Biochemist: The target is a gliding motility-associated C-terminal domain-containing protein from a Cytophagales bacterium: MTTLNLEQTQIYRVRVTSQYGCQDETQVTVFVQNEIFVPELFSPNQDGINDLLTVLGDGIANIDFRIYDRRGVEVYRATTIDQAQVVGWDGTQQGQDLPIGDYFWSLSGQFLNGDNLQVNGTSSGRIRLIR

The starting antibody Fv, its heavy (HC) and light (LC) chains each numbered sequentially, is: VH: QVQLKESGPGLVAPSQSLSITCTVSGFPLARFVFHWVRQPPGKGLEWLGVIMTDGGAFYNSALMSRLSINRDNSKSQVFLKLNSLQTDDTAIYYCARADFDRALYMAYWGQGTLVTVSA VL: DIQMTQSPASLSASVGETVTITCRASENIKDDLAWYQHKQGKSPQLLVYNADNLAEGVPSRFSGSGSGTQFSLKINSLQPEDFGSYYCQHGKRLLSTFGGGTKLEIK

Backbone model:
Amino acid sequence: MTTLNLEQTQIYRVRVTSQYGCQDETQVTVFVQNEIFVPELFSPNQDGINDLLTVLGDGIANIDFRIYDRRGVEVYRATTIDQAQVVGWDGTQQGQDLPIGDYFWSLSGQFLNGDNLQVNGTSSGRIRLIR
Amino acid sequence: QVQLKESGPGLVAPSQSLSITCTVSGFPLARFVFHWVRQPPGKGLEWLGVIMTDGGAFYNSALMSRLSINRDNSKSQVFLKLNSLQTDDTAIYYCARADFDRALYMAYWGQGTLVTVSA
Amino acid sequence: DIQMTQSPASLSASVGETVTITCRASENIKDDLAWYQHKQGKSPQLLVYNADNLAEGVPSRFSGSGSGTQFSLKINSLQPEDFGSYYCQHGKRLLSTFGGGTKLEIK
């Protein structure tokens, strides 16, 4: 097993060939430690692609991730790493689909090394919900 | 009729804390987002922060270690507190309400209150 | 943080003239831009939101335009009450900023 010491987040393509010659291809993203991202766009339309909004990256010790609508009303909150990075936001509130449009996220918490969480030097951003 | 009015101390000594109350009337405070803005003498407008309908607040990064914004929906009030005052905190301070569905734009403004920080 | 750069910093014009004030954002903000008028001794007033929408009660001689990183506020046929300072402001994300302002003075 090789330990990777990456300076920048990388995307790798993996091609799988079956014993019958059929091929499929997928992508894997390998993140640099203490670097996180919030996608600017997601499409929770249950097609299996970009249906969940998650905070991407490694090195998080604790997190408080919130999403607000254009009225300034909180529509989603994740207070654990599992909620933010694995469960994610499906574009609903209390089981109801939210409208297509722009939403605002906020992020607070710390990396394992004690530094404050930031995405490209900011703790807030915009998300476009489409379907 | 939508009205906002800031009430502050006028004159404050350096190193002390500034507290300003924005009292609102003519609308249900709980549904709206509020901003604070100041203008130092001879300078432009400086955005200080915003408070969301649920009380979540976000601040100008240069001031966030000294600044807090709170709201009390039952009293129809929004509050600004700025700690460890310096003379360059002298400014006219405004509260402003966003439109219902445009949280980041300041549609209604108070008259402003002058705060002078001087020994 | 998104930086907003206004130009010119000051502008002299006569009543009846048409003037244009510009604002540049340090990153693409689409149409998420507002313009405010601020006269000394008064509260700021929202003029334009979402780059080109006039706020309620604003005279039609005001108009906004632009998208992306470049924006303009145009004032046709200046009136005496139009002299004062003008500020742009982005609505792209929660940590908002104002431009440095443009002072419009009577010539």
């Amino acid at each position: 097993m090789t330990t990777l010491n990456l300076e920048q987040t990388q995307i790798y393509r993996v091609r799988v060939t079956s014993q019958y010659g059929c091929q499929d291809e997928t992508q894997v993203t390998v993140f640099v430690q203490n670097e996180i991202f919030v996608p600017e766009l997601f499409s929770p339309n249950q097609d299996g692609i970009n249906d969940l909004l998650t905070v991407l990256g490694d090195g998080i010790a604790n997190i408080d991730f919130r999403i607000y609508d254009r009225r300034g009303v909180e529509v989603y909150r994740a207070t654990t790493i599992d909620q933010a990075q694995v469960v994610g936001w499906d574009g609903t509130q209390q089981g109801q689909d939210l409208p297509i449009g722009d939403y605002f996220w906020s992020l607070s918490g710390q990396f394992l090394n004690g530094d404050n969480l930031q995405v490209n030097g900011t703790s807030s951003g915009r998300i476009r919900l489409i379907r | 009729q939508v009205q906002l009015k800031e009430s502050g101390p006028g004159l404050v000594a350096p190193s002390q804390s500034l507290s300003i109350t924005c009292t609102v009337s003519g609308f249900p405070l709980a549904r709206f987002v509020f901003h604070w803005v100041r203008q130092p003498p001879g300078k432009g407008l400086e955005w200080l922060g915003v408070i969301m309908t649920d009380g979540g607040a976000f601040y100008n990064s240069a001031l966030m270690s000294r600044l807090s914004i709170n709201r009390d929906n039952s009293k129809s009030q929004v509050f600004l507190k700025l700690n460890s005052l310096q003379t360059d905190d002298t400014a006219i301070y405004y509260c402003a309400r966003a439109d219902f569905d445009r949280a980041l734009y300041m549609a209604y403004w108070g008259q402003g209150t002058l705060v002078t920080v001087s020994a | 943080d998104i930086q907003m750069t206004q130009s010119p910093a000051s502008l002299s014009a006569s009543v009846g003239e048409t003037v244009t004030i510009t604002c540049r954002a340090s990153e693409n903000i689409k149409d998420d831009l507002a313009w405010y008028q601020h006269k000394q001794g008064k509260s700021p007033q929202l003029l334009v939101y979402n780059a080109d929408n006039l706020a309620e009660g604003v005279p039609s001689r005001f108009s906004g335009s632009g998208s992306g990183t470049q924006f303009s506020l145009k004032i046709n046929s200046l009136q005496p009450e139009d002299f004062g300072s003008y500020y742009c402001q982005h609505g792209k994300r929660l940590l908002s900023t104002f431009g440095g302002g443009t002072k419009l003075e009577i010539k």

Structural biologist: Every structure and binding effect here is computed, so treat each as a plausible guess rather than a measurement.

Biochemist: Does HC R102T impair binding?

Structural biologist: Yes, predicted binding is severely impaired. HC R102, in CDR-H3, only grazes target R70, yet with threonine no reliable complex emerges. That slight contact doesn't explain the loss. The starting design remains the running best.

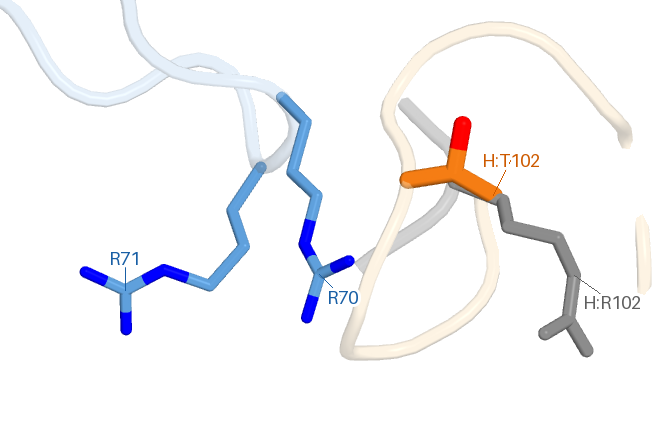
HC R102T near target R70 and R71, with the old side chain gray, the new one orange and target residues blue. Dashes in these pictures mark polar contacts in a single prediction; the text goes by what most predictions agree on, which may be fewer bonds.

Biochemist: Would HC F58N make a stronger or a weaker candidate?

Structural biologist: Much weaker, the prediction suggests. This CDR-H2 phenylalanine rests against target Y68 and S106. Small, polar asparagine probably cannot replace the ring's packing surface, and the binder's placement becomes uncertain.

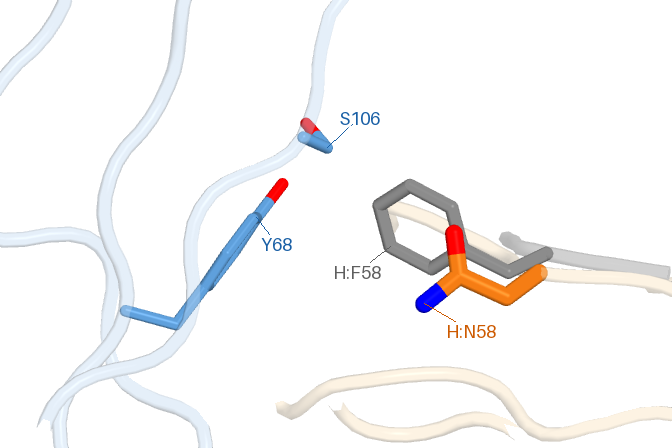
HC F58N overlaid on the earlier pose, with target Y68 and S106.

Biochemist: After HC M52V/G56Y, how well does the antibody bind?

Structural biologist: Far less well, by prediction. In CDR-H2, HC M52 lies against target Y68 and G72, while HC G56 just brushes that tyrosine. Valine shortens one side chain and tyrosine adds bulk nearby; either could account for the lack of a dependable pose.

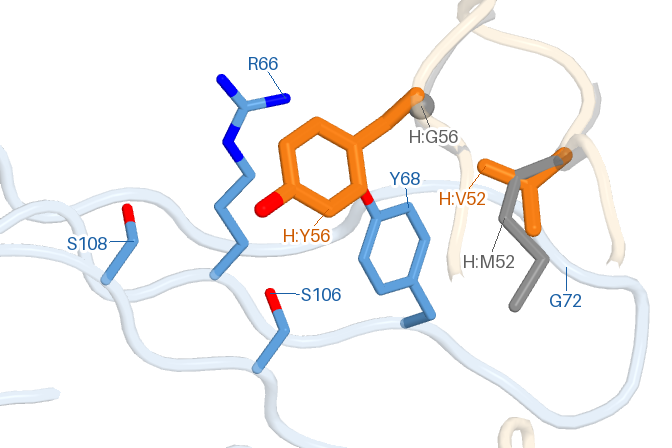
HC M52V/G56Y overlaid on the earlier pose, with target R66, Y68, G72, S106 and S108.

Biochemist: If we introduce LC D32P/L95Q, should we expect improvement?

Structural biologist: No, expect a steep decline, with no clear binding mode. Proline removes the CDR-L1 carboxylate that forms a salt bridge with target R126. LC L95, in CDR-L3, only skims target T122, S123 and S124. The salt bridge is my suspect, but the replacements aren't separated here.

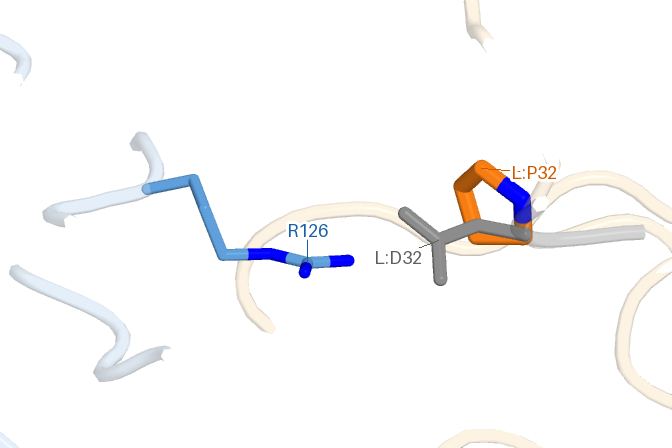
LC D32P overlaid on the earlier pose, with target R126.

Biochemist: What happens to binding with HC L104H/LC D32E?

Structural biologist: It is predicted to deteriorate, and the pose is uncertain. Histidine puts a polar ring where CDR-H3's leucine meets target F104. Glutamate keeps the charge that pairs with target R126 but reaches farther. Either might spoil the fit.

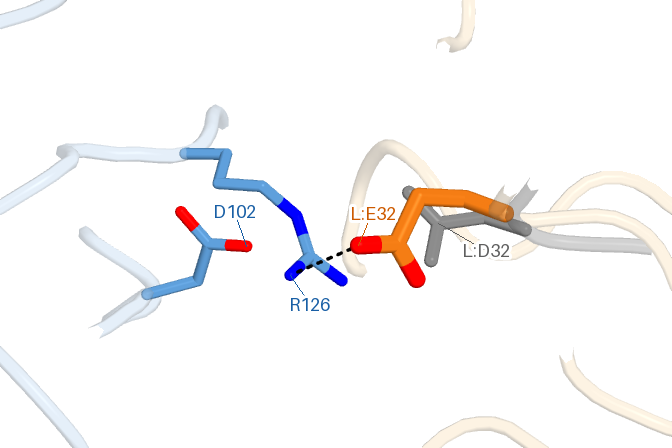
LC D32E with target D102 and R126.

Biochemist: Good or bad for binding: LC R93Y?

Structural biologist: Very bad, as modelled. This CDR-L3 arginine lies across target G125. A rigid ring may follow that stretch of backbone less readily than a flexible chain, though no trustworthy pose shows this.

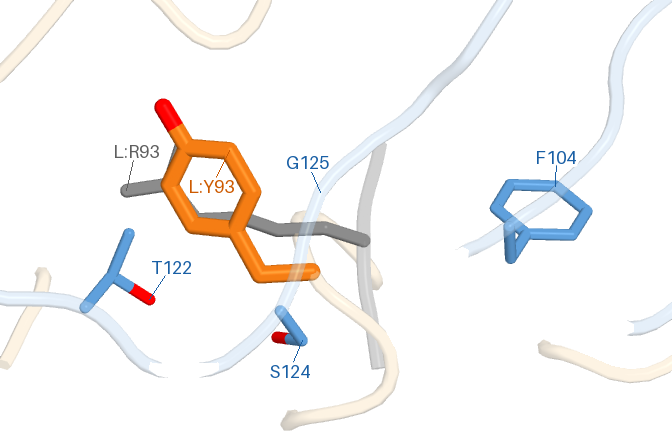
LC R93Y with target F104, T122, S124 and G125.

Biochemist: Does LC L94V impair binding?

Structural biologist: Yes, predicted binding drops sharply. LC L94, in CDR-L3, nestles against target F104 and S124. Valine is also hydrophobic but perhaps too short to fill that space, and the complex becomes ill defined.

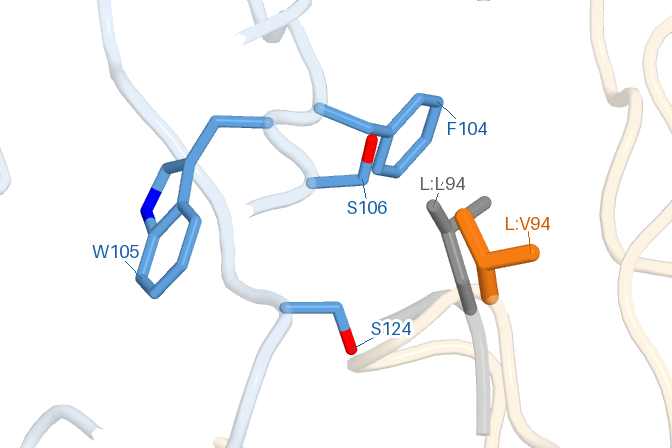
LC L94V with target F104, W105, S106 and S124.

Biochemist: Would LC L95P be a stronger or a weaker candidate?

Structural biologist: Far weaker in the prediction, with no settled pose. The leucine hardly touches target T122, S123 and S124, so proline's backbone constraint on CDR-L3 may matter more than any lost contact.

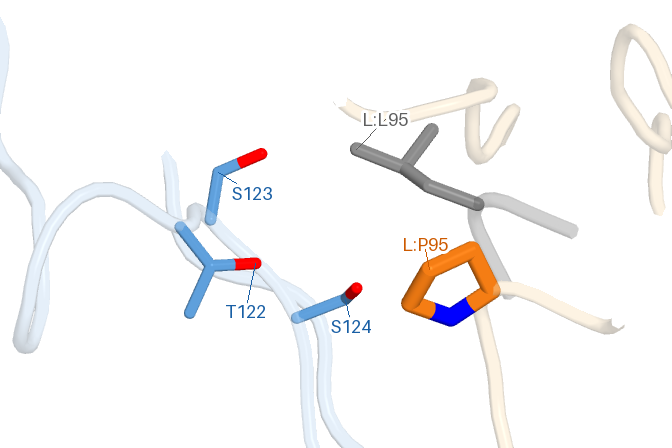
LC L95P with target T122, S123 and S124.

Biochemist: After HC F58V, how well does it bind?

Structural biologist: Much less well is the expectation, and its placement is unreliable. Like asparagine, valine fails to replace the ring against target Y68 and S106, suggesting that this spot needs size or aromatic shape beyond simple hydrophobicity.

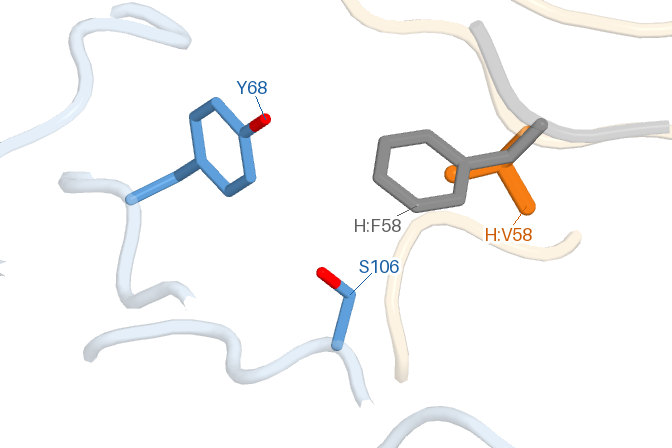
HC F58V overlaid on the earlier pose, with target Y68 and S106.

Biochemist: If we introduce HC R102Q into the still unchanged starting design, should it improve?

Structural biologist: Yes, improvement is expected, and this becomes the running best. Glutamine grazes target R70 just as arginine does, so contacts don't explain the gain. Removing positive charge near an arginine could help, but threonine does that too; perhaps the loop also needs a longer side chain without branching near the backbone.

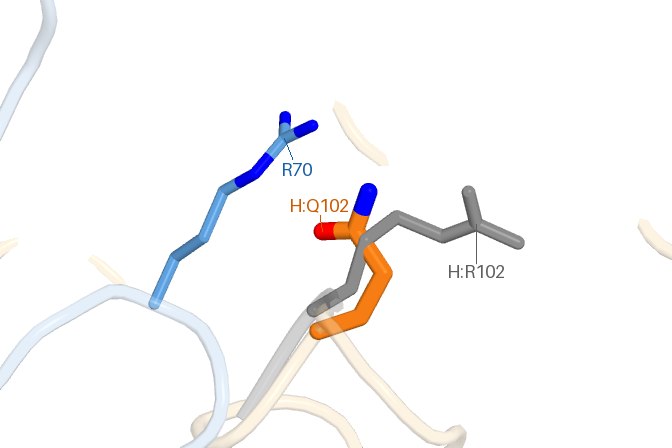
HC R102Q with target R70.

Biochemist: What happens when that design also carries LC K92Y?

Structural biologist: Predicted binding improves, so the tyrosine joins the running best. The CDR-L3 lysine holds a positive charge close to target R126. Tyrosine keeps the backbone hydrogen bond to that arginine and packs against it, plausibly trading repulsion for useful contact, although LC G91 loses its own backbone bond to it.

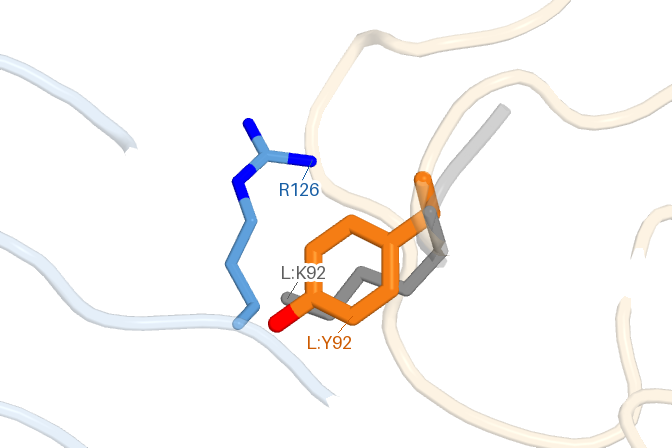
LC K92Y with target R126.

Biochemist: Good or bad: HC A103G/LC Y92I?

Structural biologist: Very bad for predicted binding, leaving no credible pose. HC A103, in CDR-H3, shares a backbone hydrogen bond with target R70, and glycine may loosen that segment. Isoleucine removes the ring against target R126. I can't apportion the loss between them.

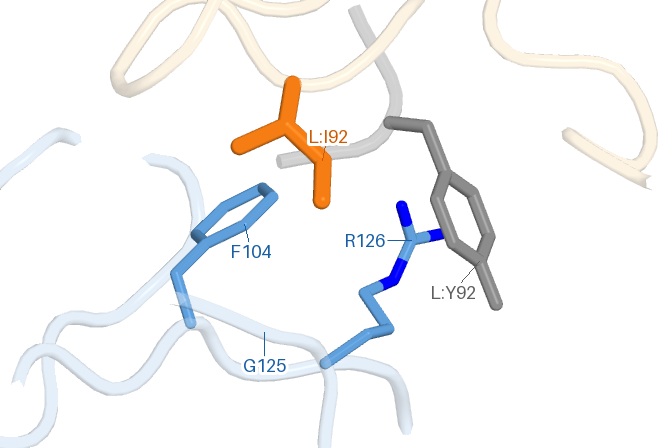
LC Y92I overlaid on the earlier pose, with target F104, G125 and R126.

Biochemist: Does LC L94I impair binding?

Structural biologist: No, modelled binding stays about level, and the running best keeps leucine. Isoleucine still meets target F104, though packing against target S124 disappears, as does the salt bridge from HC D101 to target R70. Given valine's result, a hydrophobic side chain of leucine's size seems to be what counts.

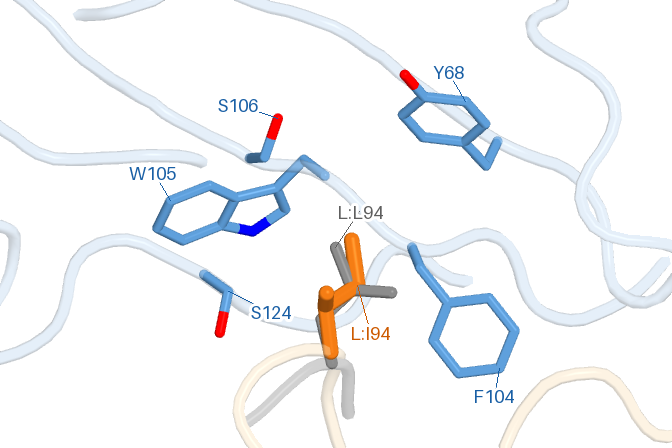
LC L94I with target Y68, F104, W105, S106 and S124.

Biochemist: Would HC L104H alone make a stronger or a weaker candidate?

Structural biologist: Weaker than the running best, by prediction, so leucine stays. Histidine still contacts target F104, but its polarity probably suits that nonpolar ring less well. It may therefore contribute to the earlier decline alongside LC D32E.

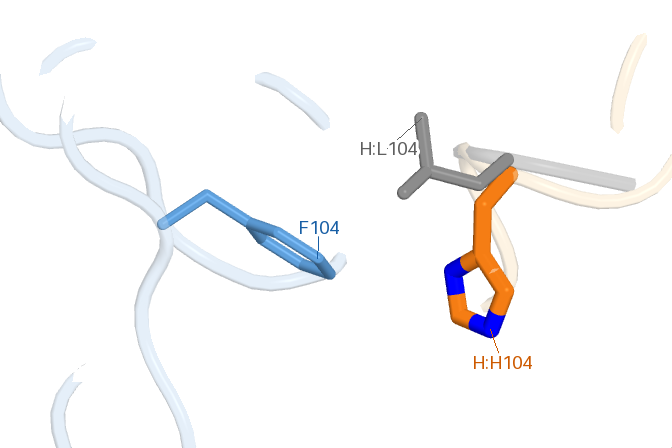
HC L104H with target F104.

Biochemist: After HC G56Y/LC L95Q, how well does it bind?

Structural biologist: Better, the prediction says, and both enter the running best. HC G56 scarcely reaches target R66 and Y68, whereas tyrosine lies against that arginine. LC Q95 turns a glancing contact with target S123 and S124 into a hydrogen bond with the former. Elsewhere, HC D54 gains a hydrogen bond to target Y68, and HC D101 loses its salt bridge to target R70.

Neither replacement can take sole credit. Their earlier partners, HC M52V and LC D32P, now look likelier to explain those losses, though the background differs too.

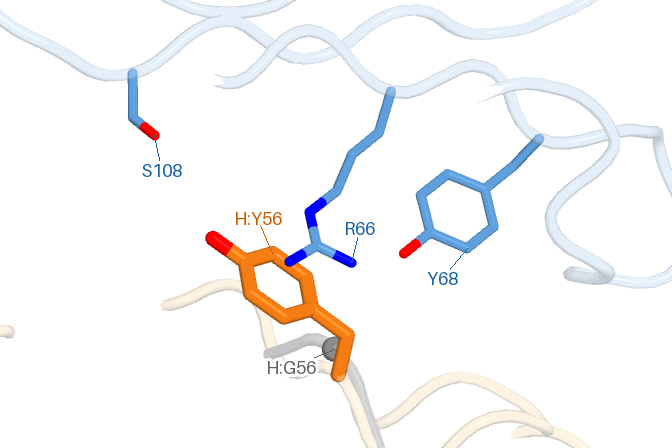
HC G56Y with target R66, Y68 and S108.

Biochemist: If we introduce HC A103P, should we expect improvement?

Structural biologist: No, expect a large decline. Proline presses against target R70 and F104, but the backbone hydrogen bond to that arginine is gone, and LC R93 loses its packing against target S124. Proline lacks an amide hydrogen and restricts the loop, which probably outweighs its new contacts.

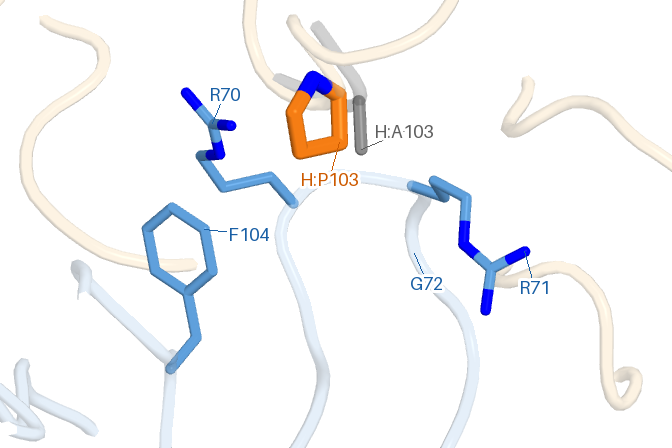
HC A103P with target R70, R71, G72 and F104.

Biochemist: What happens to binding with LC L94N?

Structural biologist: Computed binding deteriorates greatly, without a convincing pose. Asparagine is close to leucine in shape, but its polar amide presumably makes a poor substitute in the packing against target F104 and S124.

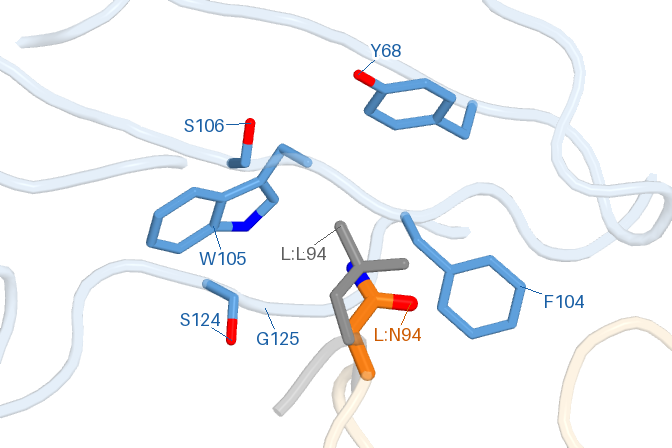
LC L94N with target Y68, F104, W105, S106, S124 and G125.

Biochemist: Which design is best overall?

Structural biologist: The one carrying HC G56Y/R102Q and LC K92Y/L95Q. It has a confidently modelled interface and is predicted to bind far better than the start: VH: QVQLKESGPGLVAPSQSLSITCTVSGFPLARFVFHWVRQPPGKGLEWLGVIMTDGYAFYNSALMSRLSINRDNSKSQVFLKLNSLQTDDTAIYYCARADFDQALYMAYWGQGTLVTVSA VL: DIQMTQSPASLSASVGETVTITCRASENIKDDLAWYQHKQGKSPQLLVYNADNLAEGVPSRFSGSGSGTQFSLKINSLQPEDFGSYYCQHGYRLQSTFGGGTKLEIK

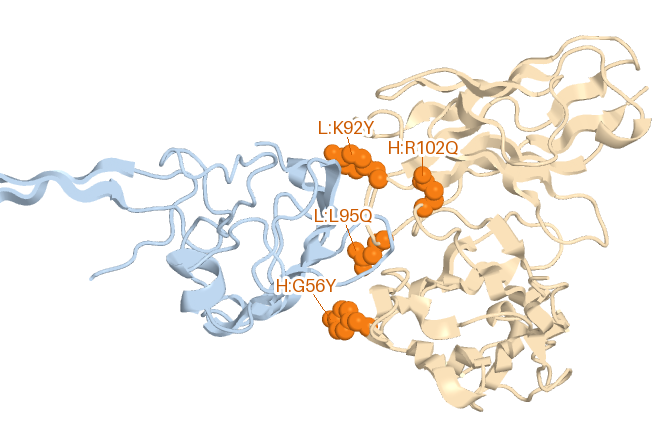
The whole final complex, target pale blue and binder pale orange, with side chains that differ from the start as orange spheres.

Biochemist: What does this target want from a binder?

Structural biologist: The predictions favor hydrophobic cover for its aromatic strand residues: phenylalanine at HC 58, and probably methionine at HC 52, against target Y68, with leucine at HC 104 and leucine or isoleucine at LC 94 against target F104.

Around the target's arginines, they favor neutral or acidic neighbors: tyrosine at LC 92 and probably aspartate at LC 32 for target R126, and glutamine at HC 102 near target R70. Tyrosine at HC 56 and glutamine at LC 95, reaching target R66 and S123, are supported as a pair. Backbone hydrogen bonds from HC T53 to target G72 and HC A103 to target R70 persist in the best design, whereas the HC D101 salt bridge appears dispensable.

They disfavor smaller or polar side chains at the hydrophobic contacts, proline at HC 103 or LC 95, threonine at HC 102, and tyrosine in place of LC R93.